# Design review: a minibinder against a Laceyella helix-turn-helix domain-containing protein

A tyrosine stands out on this Laceyella helix-turn-helix domain-containing protein, on a helix where leucines and isoleucines give way to glutamates. Another helix, short strands and loops complete the site.

Target sequence: MAVFSERLKALRKAKKLTQQQIADRFGITKSAVSRWESGVIQPDIDKIKEIADFFDVTIDFLLGNDANQENKDKKNADLVDLLEEIKKRPYVIDPKTGEAKYIPKERLKIINDLIEGYLREEGILPDDNGNGEDCAGSL

Starting minibinder, 68 residues: NSLWDVDPNDEAEVRRKGRLLVREIRRIGKERGVSKRETILFMLAALTTLLNGEDPDEELEYMKEKFQ

Here is the predicted structure of the unmutated complex.
Amino acid sequence: MAVFSERLKALRKAKKLTQQQIADRFGITKSAVSRWESGVIQPDIDKIKEIADFFDVTIDFLLGNDANQENKDKKNADLVDLLEEIKKRPYVIDPKTGEAKYIPKERLKIINDLIEGYLREEGILPDDNGNGEDCAGSL
Amino acid sequence: NSLWDVDPNDEAEVRRKGRLLVREIRRIGKERGVSKRETILFMLAALTTLLNGEDPDEELEYMKEKFQ
């Protein structure tokens, strides 16, 4: 309840949109948007999907299914998405010059493995081995 | 006389040097308060330089200068 209303309001303000502009975009009244943002009502699932698509966020983010890690999980998802984009591209933009650096195609796996290792060390990606050894000390 | 001199055809050594390079960039990023996204972008540039058989020290020095 409070999560959806707070996140909708924050997303609208981040795009510098008025409640009327949101109402016009989604074919509803300004009063309905106001009630959404105050937590009086929640839109149906079809409208929630439209809102998520418009703001380029997940439905889970809007509904608070990210379990007290909302900013951390959104940032982590952005980093995972970056890794997926890197997997598709044979080049990287040099931060100093702004020019493209060619990544040898045969080397993309090495780069991806190293970046995945970093993401696992940061706790952004889960460990692929579901090893129960973490629980060994409980005995 | 570079610390990053590596035979690009020696995959095990490339991966070993790559891990060291990732650790160094991670360290700089944490010390200087660099976002994880920007840190990854520097890792990509430096790793690409390493894998092309070139010296990534220029990328490291640029990161240190940019985020003093």
């Amino acid at each position: 309840m409070a999560v959806f209303s707070e996140r909708l309001k924050a997303l609208r303000k981040a795009k510098k949109l008025t409640q009327q502009q949101i109402a016009d975009r989604f074919g509803i009244t300004k009063s309905a948007v106001s009630r959404w943002e105050s937590g009086v009502i929640q839109p149906d699932i079809d409208k929630i999907k439209e809102i998520a698509d418009f703001f380029d966020v997940t439905i889970d983010f809007l509904l608070g299914n990210d379990a007290n890690q909302e900013n951390k999980d959104k940032k982590n998802a952005d980093l995972v998405d970056l890794l997926e984009e890197i997997k598709k591209r044979p080049y990287v933009i040099d931060p100093k010059t702004g020019e493209a650096k060619y990544i040898p195609k045969e080397r993309l796996k090495i780069i991806n493995d190293l970046i995945e290792g970093y993401l696992r060390e940061e706790g952004i990606l889960p460990d692929d081995n579901g090893n129960g050894e973490d629980c060994a000390g409980s005995l | 006389n570079s610390l990053w001199d590596v035979d690009p055809n020696d995959e095990a050594e490339v991966r070993r040097k790559g891990r060291l390079l990732v650790r160094e960039i991670r360290r700089i990023g944490k010390e200087r308060g660099v976002s994880k996204r920007e840190t990854i972008l520097f890792m990509l540039a430096a790793l690409t330089t390493l894998l092309n058989g070139e010296d990534p020290d220029e990328e490291l020095e640029y990161m240190k200068e940019k985020f003093q």

Every structure here was predicted, and every binding outcome was computed from those structures rather than measured. Each design was compared with its parent sequence, the best one so far, and changes were carried forward only where stated.

## The strand edge and neighboring helices

The predicted verdict on N52Y+E65R was improved binding, and this design became the parent sequence. On binder helix 2, Tyr52 kept the asparagine's hydrogen bond to the backbone of target Tyr102, while position 65 on helix 3 still made no lasting contact. Binder Glu58 settled against target Lys96, but the contacts did not clearly explain the gain.

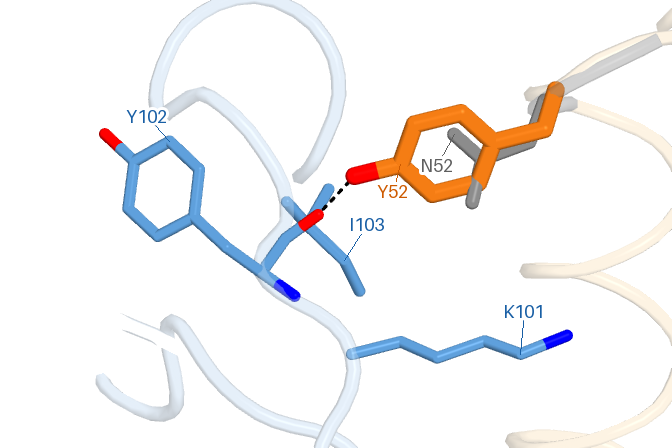
N52Y beside target Lys101, Tyr102 and Ile103, with the old side chain gray, the new one orange and target residues blue. The close-ups each come from a single predicted structure, whose polar contacts are dashed; the text follows the consensus of the predictions, so the two can differ.

With R37E+T39F+L51F, the binder was predicted to bind far less avidly. Along helix 2, Glu37 kept target Leu79 but lost Leu82, Phe39 leaned on target Tyr118, and Phe51 retained the leucine's partners. Binder Met43 lost target Ile115. Added bulk or the charge reversal may have disturbed the fit.

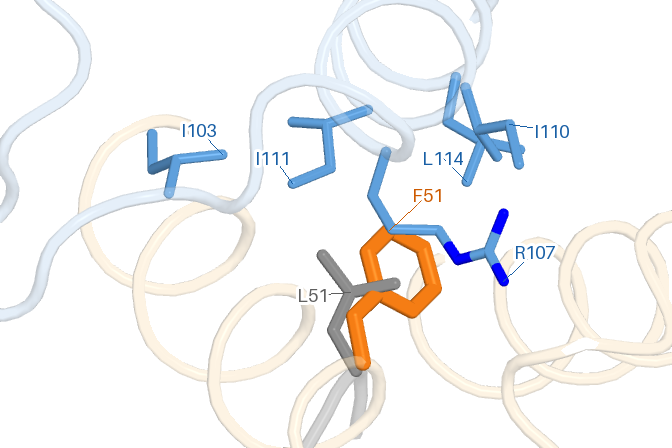
L51F among target Arg107, Ile110 and Ile111.

## The hydrophobic center and the Asp94 edge

The sequence containing L41Y+L44Q+E59Y bound more tightly in the prediction and became the parent sequence. Binder Tyr41 reached target Leu82, and Gln44 kept the leucine's contacts with target Ile86, Val92 and Ile115. On helix 3, Glu59 had paired with target Lys96 but sat near the like-charged Asp94. Tyr59 lay against both and hydrogen-bonded to Asp94. Relieving that repulsion plausibly helped, although no change was isolated.

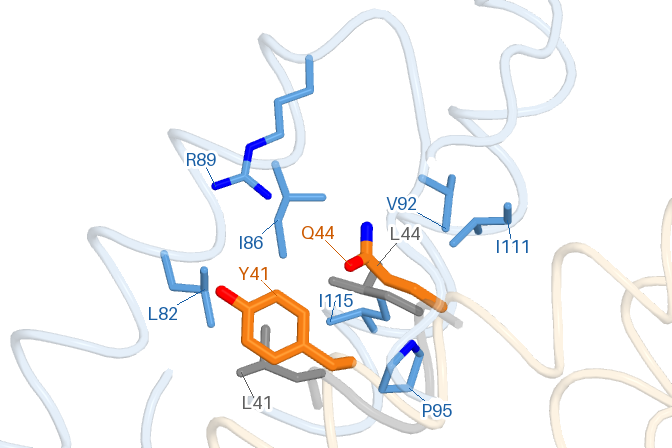
L44Q and L41Y near target Leu82, Ile86, Val92 and Ile115.

Introducing E11A+I40L+E58D lowered predicted binding. Ala11 on helix 1 gave up target Ile110, while Asp58 preserved the salt bridge to target Lys96. Binder Ile40 had spanned target Leu82, Ile115 and Tyr118, but leucine reached only Ile115, suggesting that shape mattered as well as hydrophobicity.

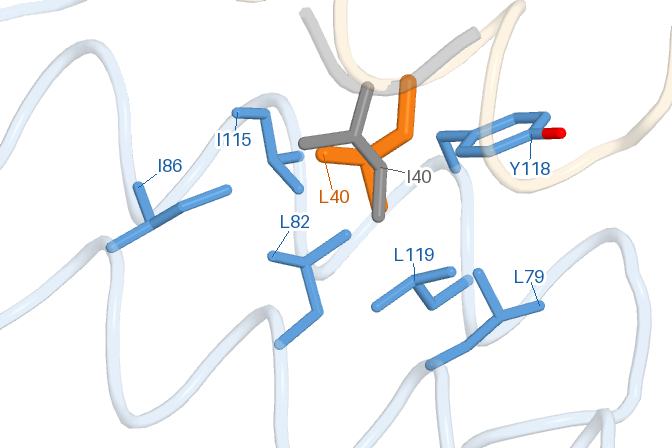
I40L facing target Leu82, Ile115 and Tyr118.

Computed affinity following Y41L+Q44H+Y59E turned out lower. Binder Leu41 still met target Leu82, and His44 added target Ile103 to the glutamine's partners. Glu59, however, traded the hydrogen bond to target Asp94 for a like-charge approach, a plausible cost alongside binder Ile40 losing target Ile115.

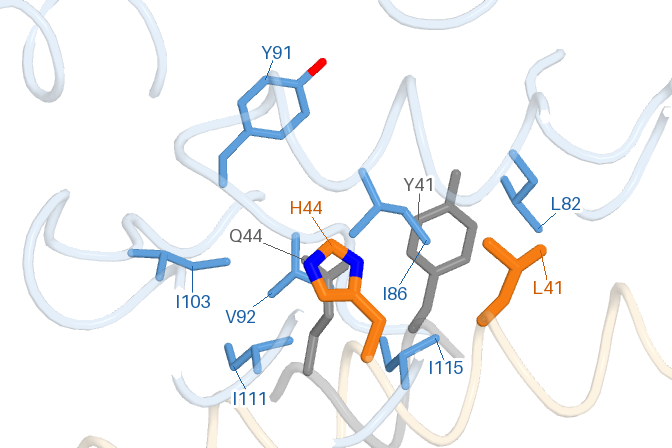
Q44H and Y41L near target Leu82, Val92, Ile103 and Ile115.

The modelled verdict on M43I+A45P was reduced binding. Binder Ile43 kept the methionine's contact with target Tyr118, and Pro45 added target Val92 to the alanine's contact with Pro95. Proline lacks a backbone hydrogen-bond donor and may have strained helix 2, where Ile40 lost target Ile115.

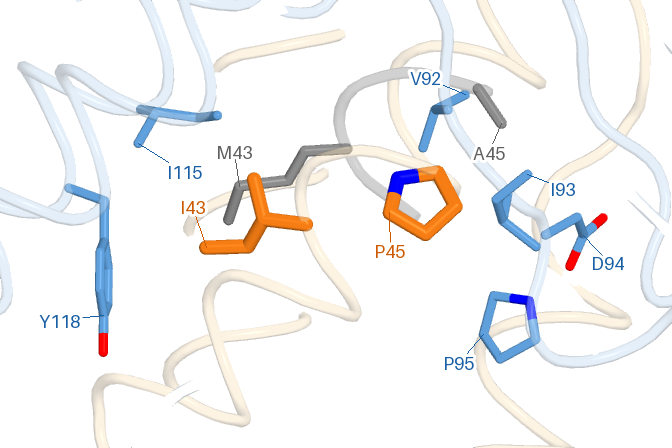
A45P and M43I with target Val92, Pro95 and Tyr118.

With V14S+Y59R+Y62I, the binder was expected to bind far less avidly. No reliable placement emerged, so the new contacts were unknown. In the parent sequence, Val14 had only grazed target Ile110, while both tyrosines lay against target Lys96. Losing those rings and putting arginine near that lysine may have been costly.

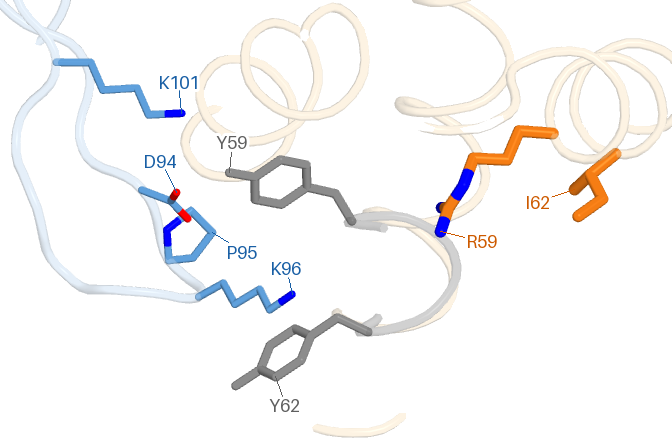
Y59R and Y62I overlaid on the parent's pose, near target Asp94, Pro95 and Lys96.

## The helical face from Ile110 to Tyr118 and its surroundings

The sequence containing V14A+R15Y was predicted to bind about as tightly as the parent sequence, which was retained. Binder position 14 remained marginal. Tyr15 replaced the arginine's salt bridge to target Asp113 with a hydrogen bond and added target Leu114, while binder Glu11 lost target Ile110, apparently an even trade.

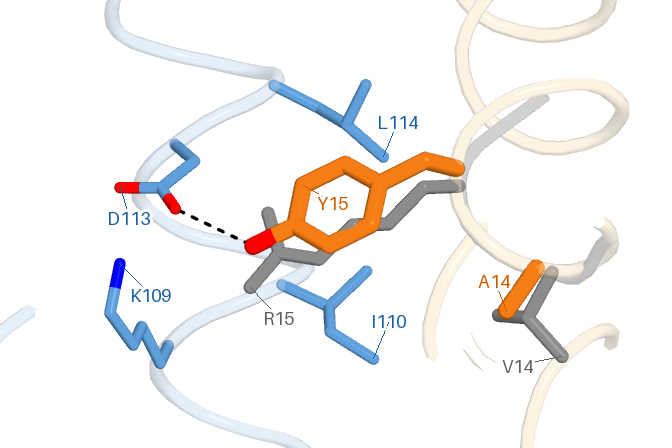
R15Y and V14A beside target Ile110, Asp113 and Leu114.

Introducing R37A+L47F+Y62F weakened modelled binding. Binder Arg37 had rested on target Leu82, which alanine only brushed. Phe47 added target Ile110 to the leucine's partners, Ile111 and Leu114, and Phe62 stayed on target Lys96. The loss of arginine's long carbon chain was one possible cause.

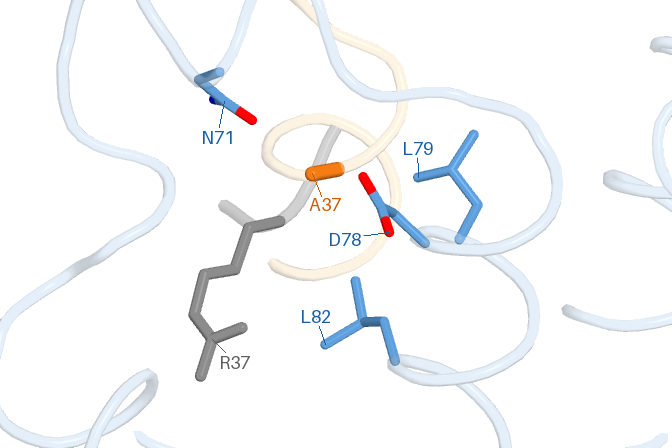
R37A near target Asn71, Leu79 and Leu82.

Predicted affinity following F42Y+Q44N came out lower. Either ring at binder position 42 met target Pro95. Asn44, one carbon shorter than glutamine, kept target Val92 but lost Ile86 and Ile115, suggesting that this pocket needed the longer reach.

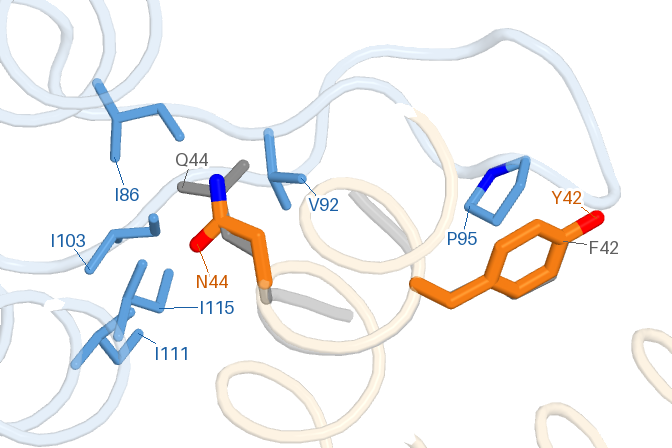
Q44N and F42Y with target Ile86, Val92, Pro95 and Ile115.

The computed verdict on M43I+D57E+F67Y was improved binding, making this the parent sequence. Binder Ile43 stayed on target Tyr118, binder Val22 joined it there, and binder Arg26 closed against target Glu122. Positions 57 and 67 on helix 3 had no persistent target contact before or after. A snugger fit around Tyr118 may have contributed, and the result pointed to proline as the likelier liability in M43I+A45P.

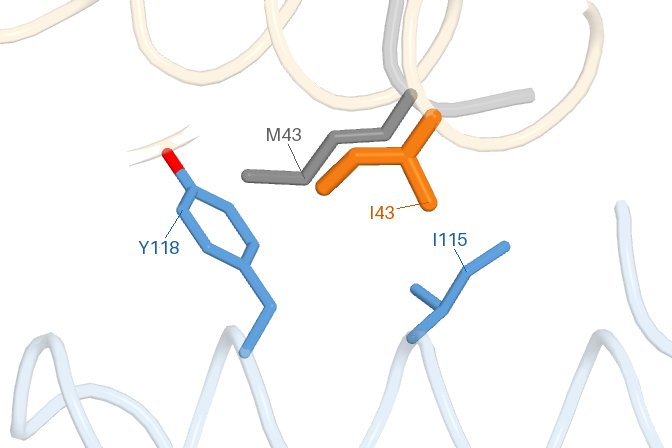
M43I beside target Ile115 and Tyr118.

With K36L+Q44D+L47F, the modelled binder bound far less avidly. At the start of helix 2, Leu36 forfeited the lysine's salt bridge to target Glu122. Asp44 lost the glutamine's hydrophobic partners, probably being too short and too costly to bury with its charge. Phe47 exchanged target Ile111 for Ile110.

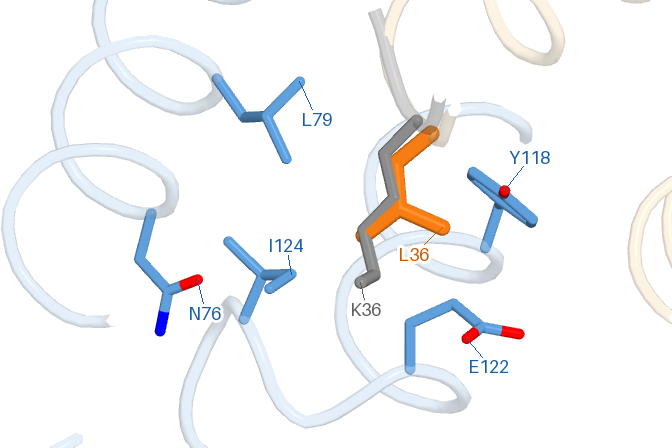
K36L near target Leu79, Glu122 and Ile124.

## Asp113 and the strand beside it

The sequence containing R15Y+T48A was predicted to bind far more loosely, and its pose shifted. Tyr15 again hydrogen-bonded to target Asp113. On helix 2, Thr48 had contacted target Lys101 and Ile103, whereas alanine met Val92, and binder Arg19 lost target Leu114. Since R15Y had been tolerated alongside V14A, losing the threonine was the likelier cause.

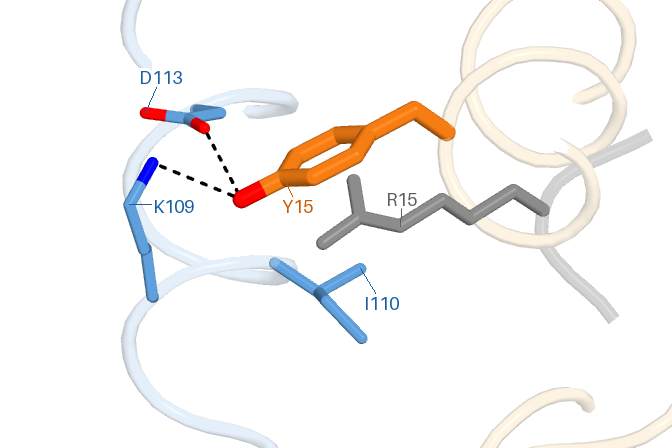
R15Y with target Lys109, Ile110 and Asp113.

Introducing R15Y+Y52D reduced expected binding. Tyr15 again replaced a salt bridge with a hydrogen bond. Binder Asp52 gained a salt bridge to target Arg107 but surrendered the tyrosine's hold on target Pro104 and the Tyr102 backbone. The backbone of binder Pro8 also lost its hydrogen bond to Arg107, so the new charge pair apparently did not cover the losses.

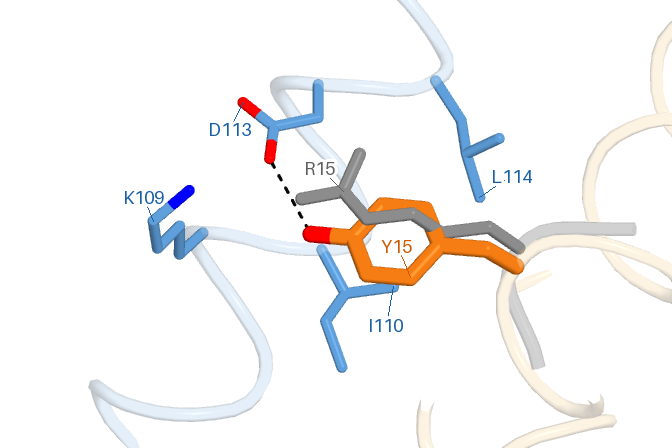
R15Y facing target Ile110, Asp113 and Leu114.

Modelled affinity following L3K+R15Y turned out lower. Binder position 3, in a loop, made no stable contact either way. Tyr15 lay against target Ile110, Asp113 and Leu114, while binder Thr48 lost target Lys101. These contacts offered little explanation for the decline.

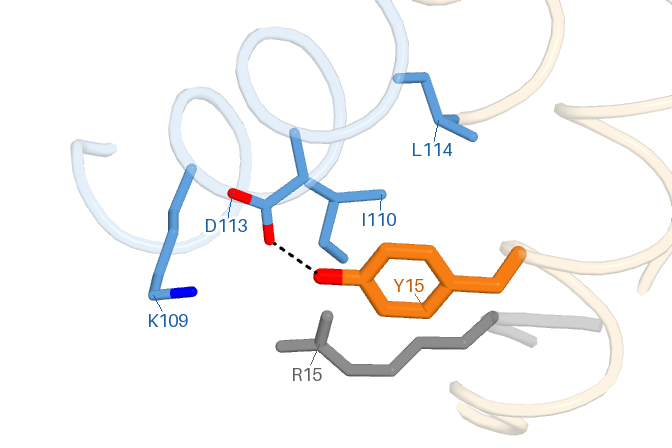
R15Y alongside target Lys109, Ile110, Asp113 and Leu114.

## The acidic rim at Glu121 and Glu122

The predicted verdict on R26H+S35T+R37M was greatly reduced binding. Arg26 on helix 1 had formed salt bridges with target Glu121 and Glu122. The shorter, largely neutral histidine kept target Tyr118 and hydrogen-bonded to Glu122, but lost Glu121. Binder Thr35 reached target Lys72 and Met37 added target Leu79, while binder Gln44 lost target Ile115. Weaker charge pairing probably contributed.

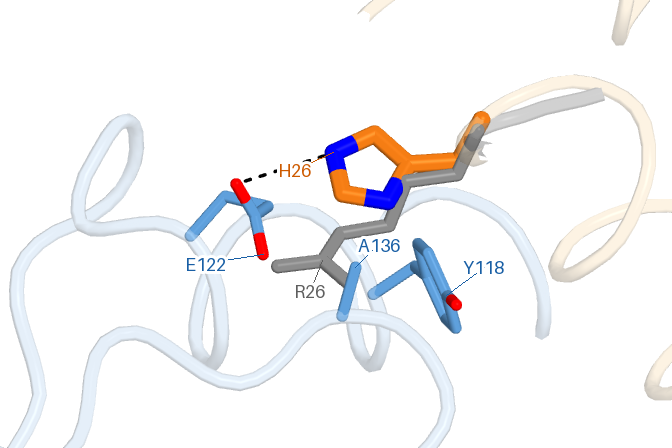
R26H near target Tyr118 and Glu122.

With R26E+S35D+F42A, the binder was computed to bind far less avidly, in a shifted pose. Glu26 left the target's glutamates, plausibly repelled, and merely skimmed target Lys75. Loop position 35 remained out of steady contact, and Ala42 lost the phenylalanine's contact with target Pro95. A new salt bridge from binder Arg19 to target Glu121 did not compensate.

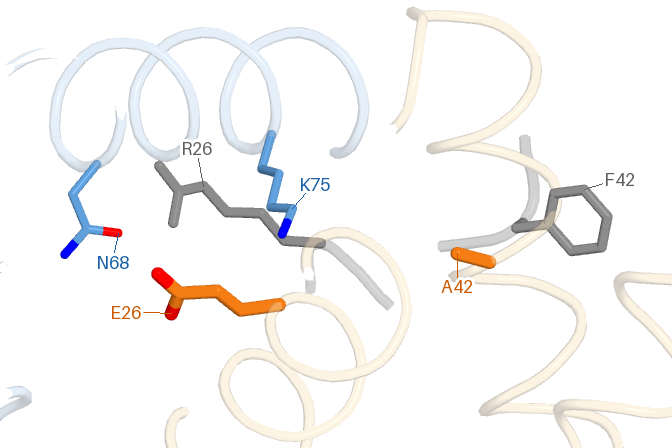
R26E and F42A with target Asn68 and Lys75.

## The whole interface

The best design carried L41Y+M43I+L44Q+N52Y+D57E+E59Y+E65R+F67Y. Its interface was confidently modelled, and it was predicted to bind far better than the starting sequence.

Final sequence: NSLWDVDPNDEAEVRRKGRLLVREIRRIGKERGVSKRETIYFIQAALTTLLYGEDPEEYLEYMKRKYQ

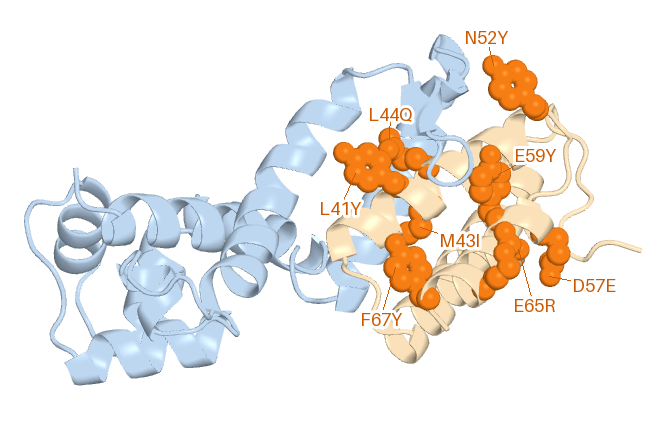
The final complex, with the target pale blue, the binder pale orange and side chains that differ from the start as orange spheres.

The predictions favored a binder whose helix 2 covered the target's hydrophobic center with Ile40, Tyr41, Ile43 and Leu47, plus an uncharged side chain of glutamine's reach at position 44. Binder Phe42 covered target Pro95, while Thr48 and Tyr52 held the strand edge. At the rims, they favored long, positive side chains at binder positions 26 and 36 facing the target's glutamates, and tyrosines at 59 and 62 along target Asp94 to Lys96.

They disfavored designs with acids at binder positions 26, 44, 52 or 59, shortened side chains at 42, 44 or 48, phenylalanine at 47 or proline within helix 2, and tyrosine at 15 showed no advantage over arginine. Because changes always came in groups, these single-position preferences remained inferences.